User: A loop proline, just past a helix bearing methionine and leucine, marks this site on a DUF4440 domain-containing protein from Bacillales. The binder is a nanobody, numbered sequentially rather than by an antibody scheme.

Target: MSNQEDLKAIGTLFARLNDAWNKGDGEAYGNCFTEDADYVTFLGQHLKGRKQIADVHQMLFNGPLKGSVLEYSSLSDLQPRFIAPDAAIVHAIGEVRLAEQAYDPNDRGSINTNVVVKQKGEWKLTAFHNCRIQPMPQGKR

Starting nanobody: EVQLVESGGGLVQAGGSLRLSCVASGITRGLIFAAWYRQPPGNERDWVATIEGSTTRYADSVKGRFTVSRDNAKNTLYLQMNSLEPEDTATYYCWDFFYLIWGQGTLVTVSS

Folding the sequences together gives this model.
């Protein structure tokens, strides 16, 4: 079916996004997005456009995220939901492990909602909304 | 609008201490995710320390000597620098990851 090629291309897109993070390459990370993409960080910050996405991530990769590793647990089993032939919703589940930090499953795990679009035969993210996975509240935490 | 202003730089002898301040004005969410960077003479701007919520992180070159902290009531980020070395000579900049702005920098010179 025509969806099989699109499913593979969307999988490759998220693999490129993951690889760009792990290389600390803000430009490659931003290039996974459309020029006018919307990017909402875990802080509720709204980055507007490919350039701002790239520049902010390069700052992070040169500083507090230097040497960090993004690991999408869902990468091999993304299940895009096509809302049009050229548009899909993708939920990705991942975790960022900081360099030289002990693993903490209750820290930096996230699920993000993505809108991906196909433009001139190429799939790109046009919306990204991140939510950190939080433990259940247990009083004074 | 939003501004970050660093202060506390100066000339200090090796082994000495300085405390830098970065005062934020025009902000509405506090300094939740902020950092110190430094630019040594003739070099690129290097990361020094970050505070994100209650978590702090440090570059290896300053770990154990520098402490970043925050006073939300004063909208101020601090960098306590102890056991200073000539290699710490740089212009120190405050950066906020939410507001995406730099301060103007404060010069620290560590003499041998």

How do they meet?

Reply: The structures are models, and every effect on binding described here comes from a computed interface score, not a measurement. The nanobody's CDR loops and framework cover target Pro64, the helix carrying Val56, Met59 and Leu60, and the stretch from Leu43 to Gln45.

User: What happens with binder phenylalanine 33 to tryptophan, phenylalanine 98 to leucine and leucine 100 to aspartate?

Reply: In CDR1, Phe33 touches target Leu43, Leu60 and Pro64. In CDR3, Phe98 lies against target Leu43 and Gln45, and Leu100 against target Val56. The mutant is inferior to the start by the score. Trp33 shifts to target Phe42 and Leu43, position 98 loses Leu43 and a backbone hydrogen bond to Gln45, and Asp100 hydrogen-bonds to target Gln52. Lost nonpolar contact may outweigh the gains.

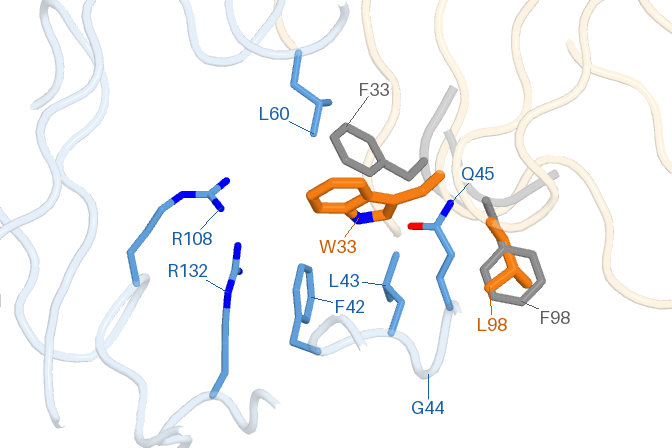
Phenylalanine 33 to tryptophan and phenylalanine 98 to leucine near target Leu43 and Gln45, with old side chains gray, new ones orange and target residues blue. Dashes in these pictures mark polar contacts in a single prediction; the text goes by what most predictions agree on, which may be fewer bonds.

User: And glutamate 52 to threonine with leucine 100 to asparagine?

Reply: Glu52, in CDR2, forms salt bridges with target Arg108 and Arg132, while Leu100 meets target Val56. The calculation disfavors the pair. Thr52 makes no lasting contact, and Asn100 stays beside Val56. Either threonine's short reach or an amide against a nonpolar surface could be responsible.

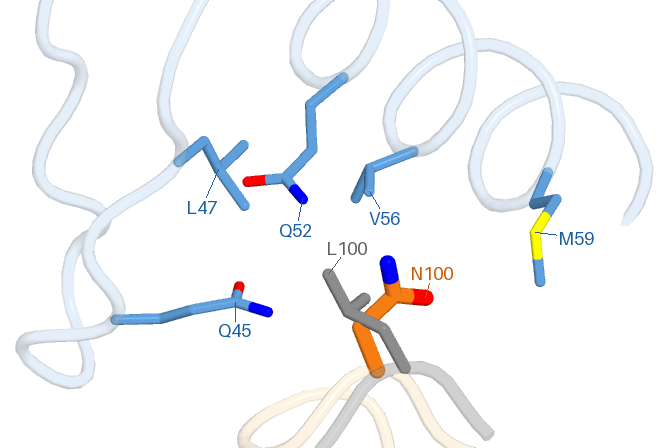
Leucine 100 to asparagine near target Gln52 and Val56.

User: What about arginine 57 to leucine alone?

Reply: Arg57, in CDR2, hydrogen-bonds to the target backbone at Pro64 and Ala99 and touches target Leu98. This mutant is superior by the score and becomes the best design so far. Leu57 nestles against target Pro64, Leu98 and Gln101, suggesting that hydrophobic contact suits this patch better than arginine's charge and hydrogen bonds.

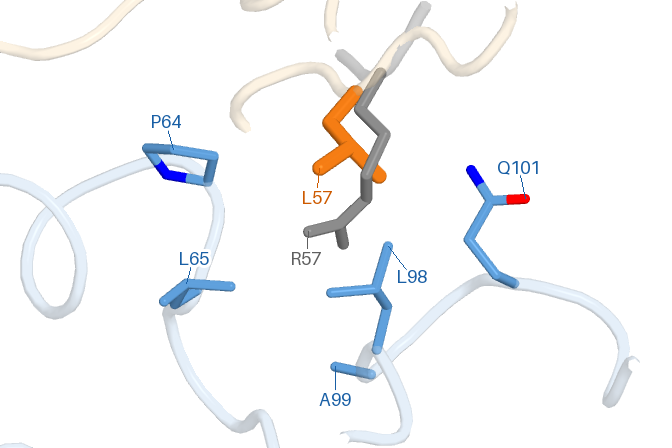
Arginine 57 to leucine near target Pro64, Leu98 and Gln101.

User: On that background, how do phenylalanine 97 to tyrosine and phenylalanine 98 to threonine fare?

Reply: Phe97, in CDR3, contacts target Leu60 and Pro64, Phe98 covers target Leu43 and Gln45, and each bonds to Gln45 through its backbone. The result is inferior by the score. Tyr97 keeps its side-chain contacts, but Thr98 only grazes the target and those hydrogen bonds disappear. Threonine may be too small to hold the loop there.

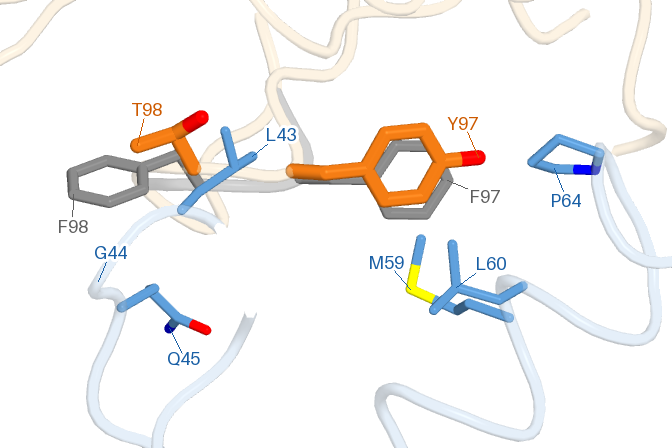
Phenylalanine 97 to tyrosine and phenylalanine 98 to threonine near target Gln45 and Leu60.

User: What of threonine 56 to alanine, phenylalanine 97 to tryptophan and phenylalanine 98 to methionine?

Reply: Thr56, in CDR2, only brushes target Gln101; the phenylalanines span target Leu43, Gln45, Leu60 and Pro64. The calculation favors this mutant, so all three substitutions carry forward. Trp97 adds target Met59, Met98 preserves its predecessor's contacts, and Ala56 has no steady partner. The larger indole plausibly helps, though it is not isolated. Meanwhile, binder Arg29 loses its bond to target Leu43, and binder Phe33 leaves Pro64.

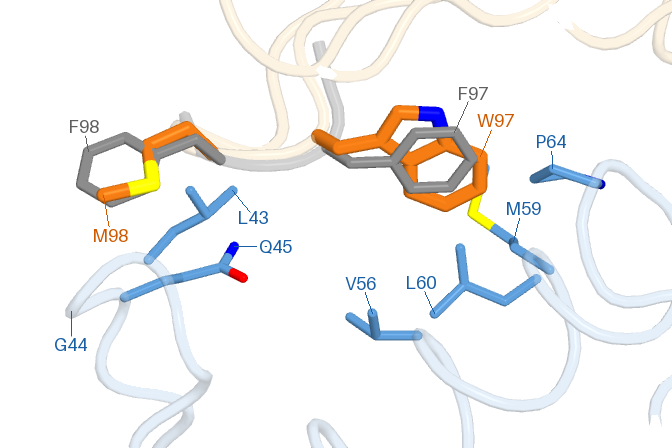
Phenylalanine 97 to tryptophan and phenylalanine 98 to methionine near target Gln45 and Met59.

User: How about threonine 50 to serine, serine 54 to tyrosine and tyrosine 58 to serine?

Reply: Of these CDR2 residues, only Thr50 steadily touches the target, at Pro64. By the score, the mutant is far inferior to the best design so far. Ser50 retains Pro64, but binder Phe33 loses target Leu60 and binder Trp97 loses target Met59. The substitutions may alter how the whole nanobody sits.

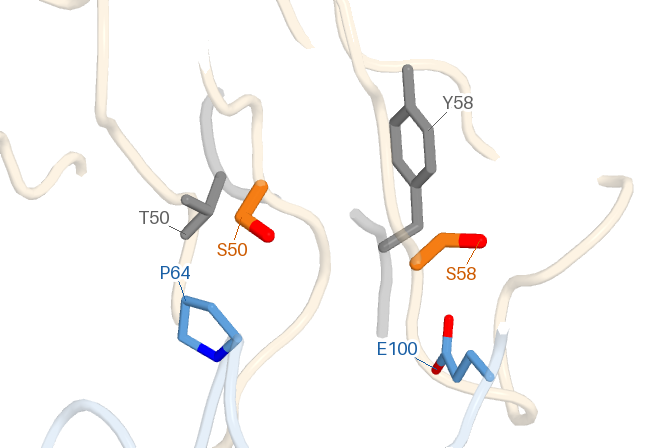
Threonine 50 to serine and tyrosine 58 to serine near target Pro64 and Glu100.

User: And phenylalanine 33 to isoleucine with tryptophan 97 to serine?

Reply: Together these rings cover target Leu43, Met59, Leu60 and Pro64. Replacing them is strongly disfavored by the calculation. The model cannot place the nanobody reliably, so the new contacts are unknown. Removing so much aromatic surface probably hollows out the interface.

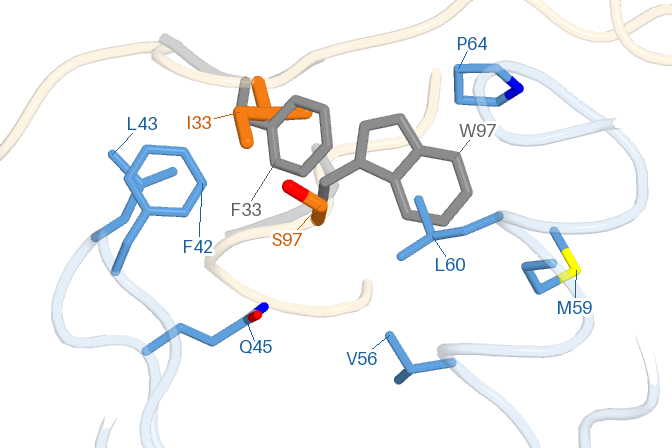
Phenylalanine 33 to isoleucine and tryptophan 97 to serine with target Leu43, Met59 and Leu60.

User: What does leucine 100 to histidine do?

Reply: Leu100 rests on Gln52 and Val56 of the target helix. Histidine is far inferior by the score. It keeps those contacts and adds hydrogen bonds to target Gln45 and Gln52, while binder Leu57 loses target Pro64. The new bonds may not repay the cost of taking a polar ring out of water.

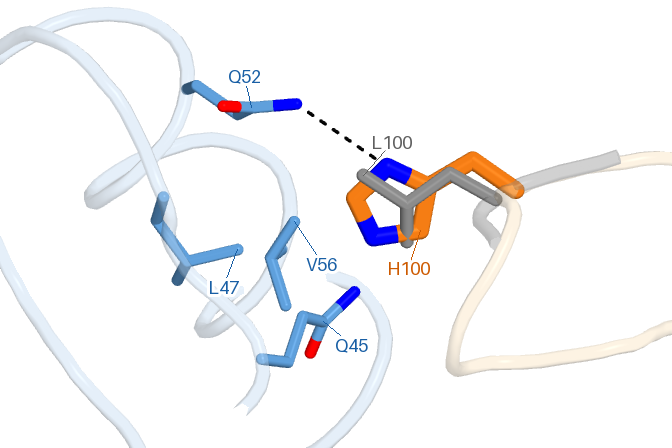
Leucine 100 to histidine near target Gln45, Gln52 and Val56.

User: And leucine 100 to serine?

Reply: Starting from the same contacts with target Gln52 and Val56, this substitution is disfavored by the calculation. Ser100 hardly reaches Gln52, and binder Met98 loses its backbone bond to target Gln45. Leucine's nonpolar bulk seems to brace CDR3.

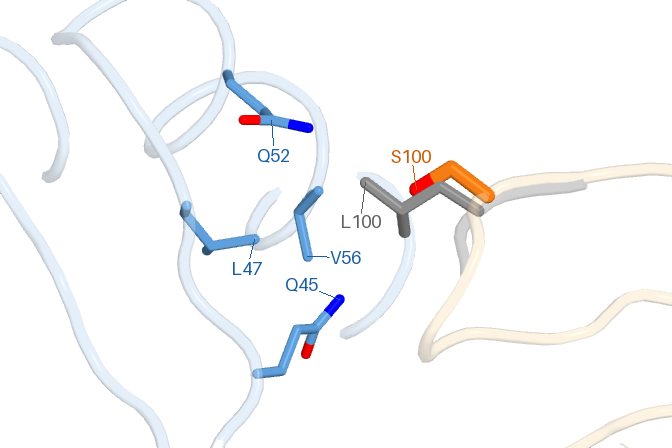
Leucine 100 to serine near target Gln52 and Val56.

User: What follows from phenylalanine 33 to valine and glutamate 52 to proline?

Reply: Phe33 meets target Leu43 and Leu60; Glu52 now touches target Phe42 as well as the arginines. The score rates this mutant far inferior. Val33 keeps only Leu43, Pro52 has no stable contact, and binder Trp97 slips off target Pro64. Both replacements probably lack reach, and proline may also distort CDR2.

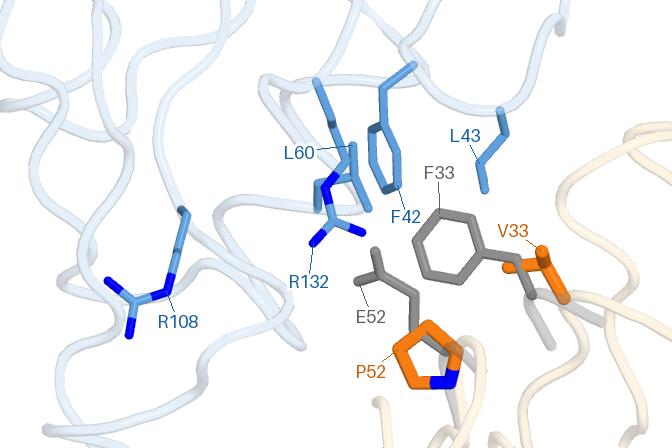
Phenylalanine 33 to valine and glutamate 52 to proline near target Phe42, Leu43 and Arg108.

User: How about threonine 50 to asparagine, leucine 57 to isoleucine and tyrosine 58 to glycine?

Reply: Thr50 and Leu57 share target Pro64, Leu57 also reaches target Leu98, and Tyr58 has no regular partner. The calculation heavily disfavors the combination. Asn50 keeps Pro64, but Ile57 touches only target Ala102, and binder Trp47 loses Pro64. Isoleucine's branching or glycine's flexibility could unsettle this segment.

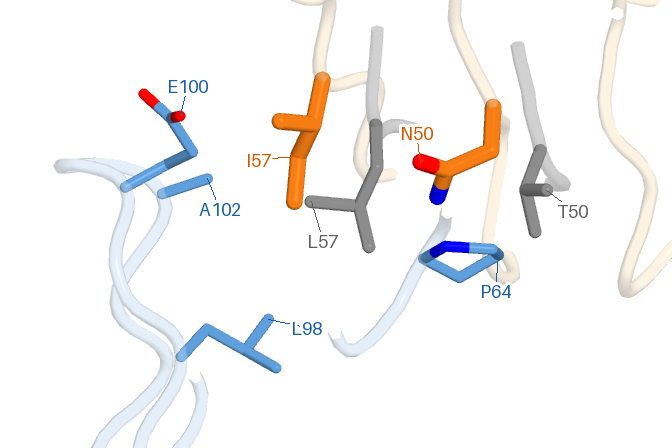
Threonine 50 to asparagine and leucine 57 to isoleucine near target Pro64, Leu98 and Ala102.

User: What about tryptophan 95 to isoleucine by itself?

Reply: Trp95, in CDR3, lies against target Met59. The mutant is greatly inferior by the score. Ile95 scarcely meets the methionine, and binder Phe33 loses target Leu60. A broad ring apparently cradles the flexible, sulfur-bearing side chain as isoleucine cannot.

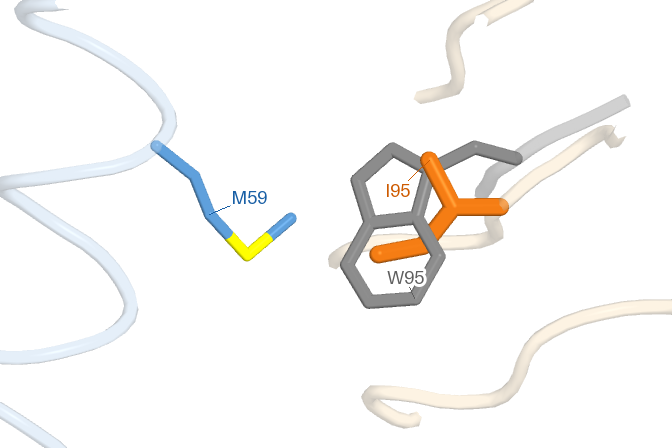
Tryptophan 95 to isoleucine beside target Met59.

User: And leucine 57 to arginine with methionine 98 to asparagine?

Reply: Leu57 contacts target Pro64 and Leu98, while binder Met98 covers target Leu43 and Gln45. This pair is strongly disfavored by the calculation. Arg57 gives up Pro64, and Asn98 merely skims Gln45, without the backbone bond. Both swap a nonpolar side chain for a polar one, so both may contribute.

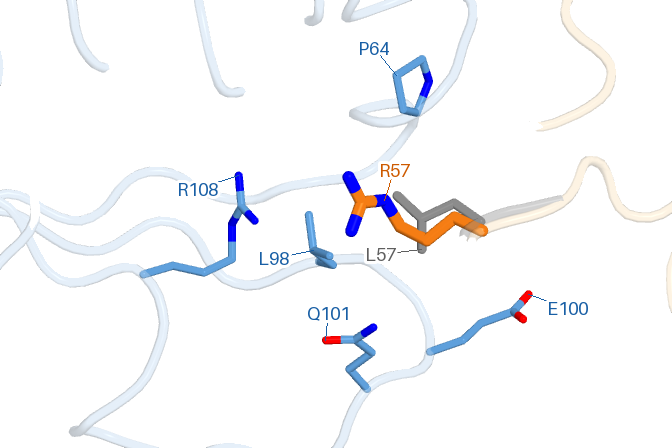
Leucine 57 to arginine near target Pro64 and Leu98.

User: What happens with glutamate 52 to methionine and serine 54 to tyrosine?

Reply: Glu52 engages target Phe42, Arg108 and Arg132; Ser54 has no consistent contact. The score is essentially unchanged, and the best design so far stays. Met52 keeps Phe42 without the salt bridges, and Tyr54 finds no partner. The charge pairing may be dispensable when a long side chain still reaches Phe42.

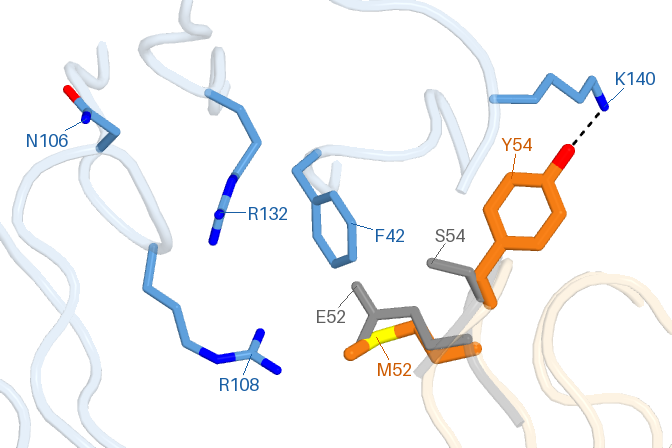
Glutamate 52 to methionine and serine 54 to tyrosine near target Phe42, Arg108 and Arg132.

User: How do threonine 50 to phenylalanine and glutamate 52 to glutamine compare?

Reply: Thr50 sits on target Pro64, and Glu52 by target Phe42 and the arginines. By the score, the mutant is far inferior. Phe50 keeps Pro64, and the new glutamine touches target Phe42 and Leu43 without salt bridges. Binder Trp97 loses Pro64 and binder Phe33 loses target Leu60, perhaps through crowding by the added ring.

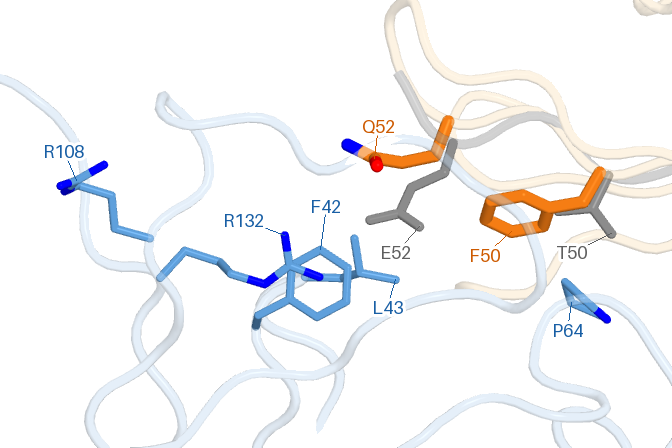
Threonine 50 to phenylalanine and glutamate 52 to glutamine near target Phe42 and Pro64.

User: And threonine 50 to tryptophan with methionine 98 to tryptophan?

Reply: Thr50 again starts on target Pro64, and Met98 on target Leu43 and Gln45. The calculation disfavors this by a wide margin. Trp50 adds target Leu60 and Trp98 adds target Gly44, but binder Phe33 loses Leu60, and binder Glu52 loses target Phe42 and Arg132. Bulk at position 50 may displace its neighbors.

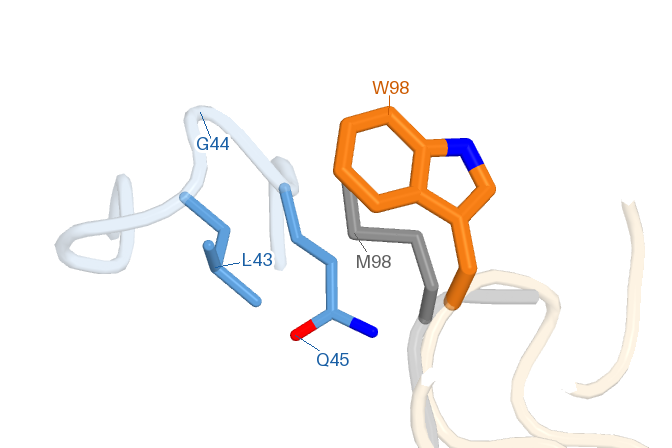
Methionine 98 to tryptophan near target Leu43, Gly44 and Gln45.

User: What of threonine 55 to serine, leucine 57 to arginine and tryptophan 97 to phenylalanine?

Reply: Thr55, in CDR2, lacks a steady contact; Leu57 touches target Pro64 and Leu98, and Trp97 spans target Met59, Leu60 and Pro64. This mutant is far inferior by the score. Ser55 grazes target Asp104, Arg57 and Phe97 both lose Pro64, and Phe97 also misses Met59. That thinner hydrophobic cover is the likely cost.

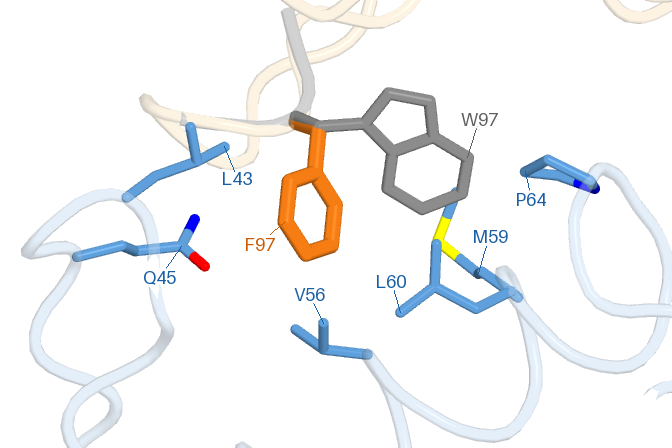
Tryptophan 97 to phenylalanine near target Met59, Leu60 and Pro64.

User: What about methionine 98 to phenylalanine with tyrosine 99 to histidine?

Reply: Met98 lies over target Leu43 and Gln45, and its CDR3 neighbor Tyr99 just brushes Gln45. The calculation favors the pair, and both are kept. Phe98 retains the backbone bond to Gln45 and extends onto target Gly44, while His99 makes no lasting contact. A flat ring may fit well over glycine, though either substitution could supply the gain.

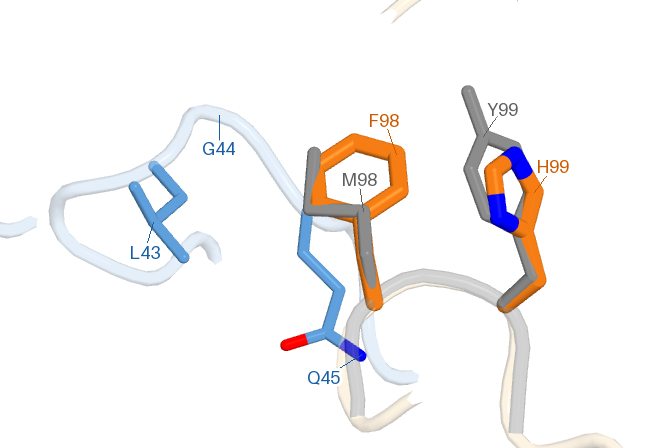
Methionine 98 to phenylalanine and tyrosine 99 to histidine near target Leu43, Gly44 and Gln45.

User: Which design is best overall?

Reply: That one, which is far superior to the start by the score and has a confidently predicted interface. It carries Ala56, Leu57, Trp97 and His99, with position 98 back to its original phenylalanine.

Final nanobody: EVQLVESGGGLVQAGGSLRLSCVASGITRGLIFAAWYRQPPGNERDWVATIEGSTALYADSVKGRFTVSRDNAKNTLYLQMNSLEPEDTATYYCWDWFHLIWGQGTLVTVSS

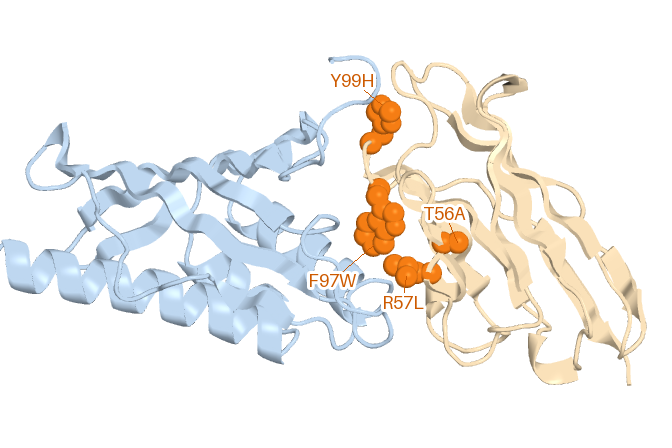
The final complex, with the target pale blue, the binder pale orange and side chains that differ from the start as orange spheres.

User: So what does this target want from a binder?

Reply: The predictions favor an aromatic core, with binder Phe33, Trp95 and Trp97 covering target Leu43, Met59, Leu60 and Pro64. Around it, they favor binder Leu57 against target Pro64 and Leu98, and binder Leu100 against target Val56. Binder position 98 suits phenylalanine or methionine, with the CDR3 backbone hydrogen-bonded to target Gln45. Threonine is preferred at binder position 50, and position 52 appears to need reach toward target Phe42 more than charge.

The predictions argue against shrinking the core rings, putting polar residues at binder positions 57, 98 or 100, or crowding position 50. Extra hydrogen bonds alone do not ensure better predicted binding. The evidence is most direct for binder positions 57, 95 and 100, where single substitutions isolate the effect; the rest is inferred from combinations.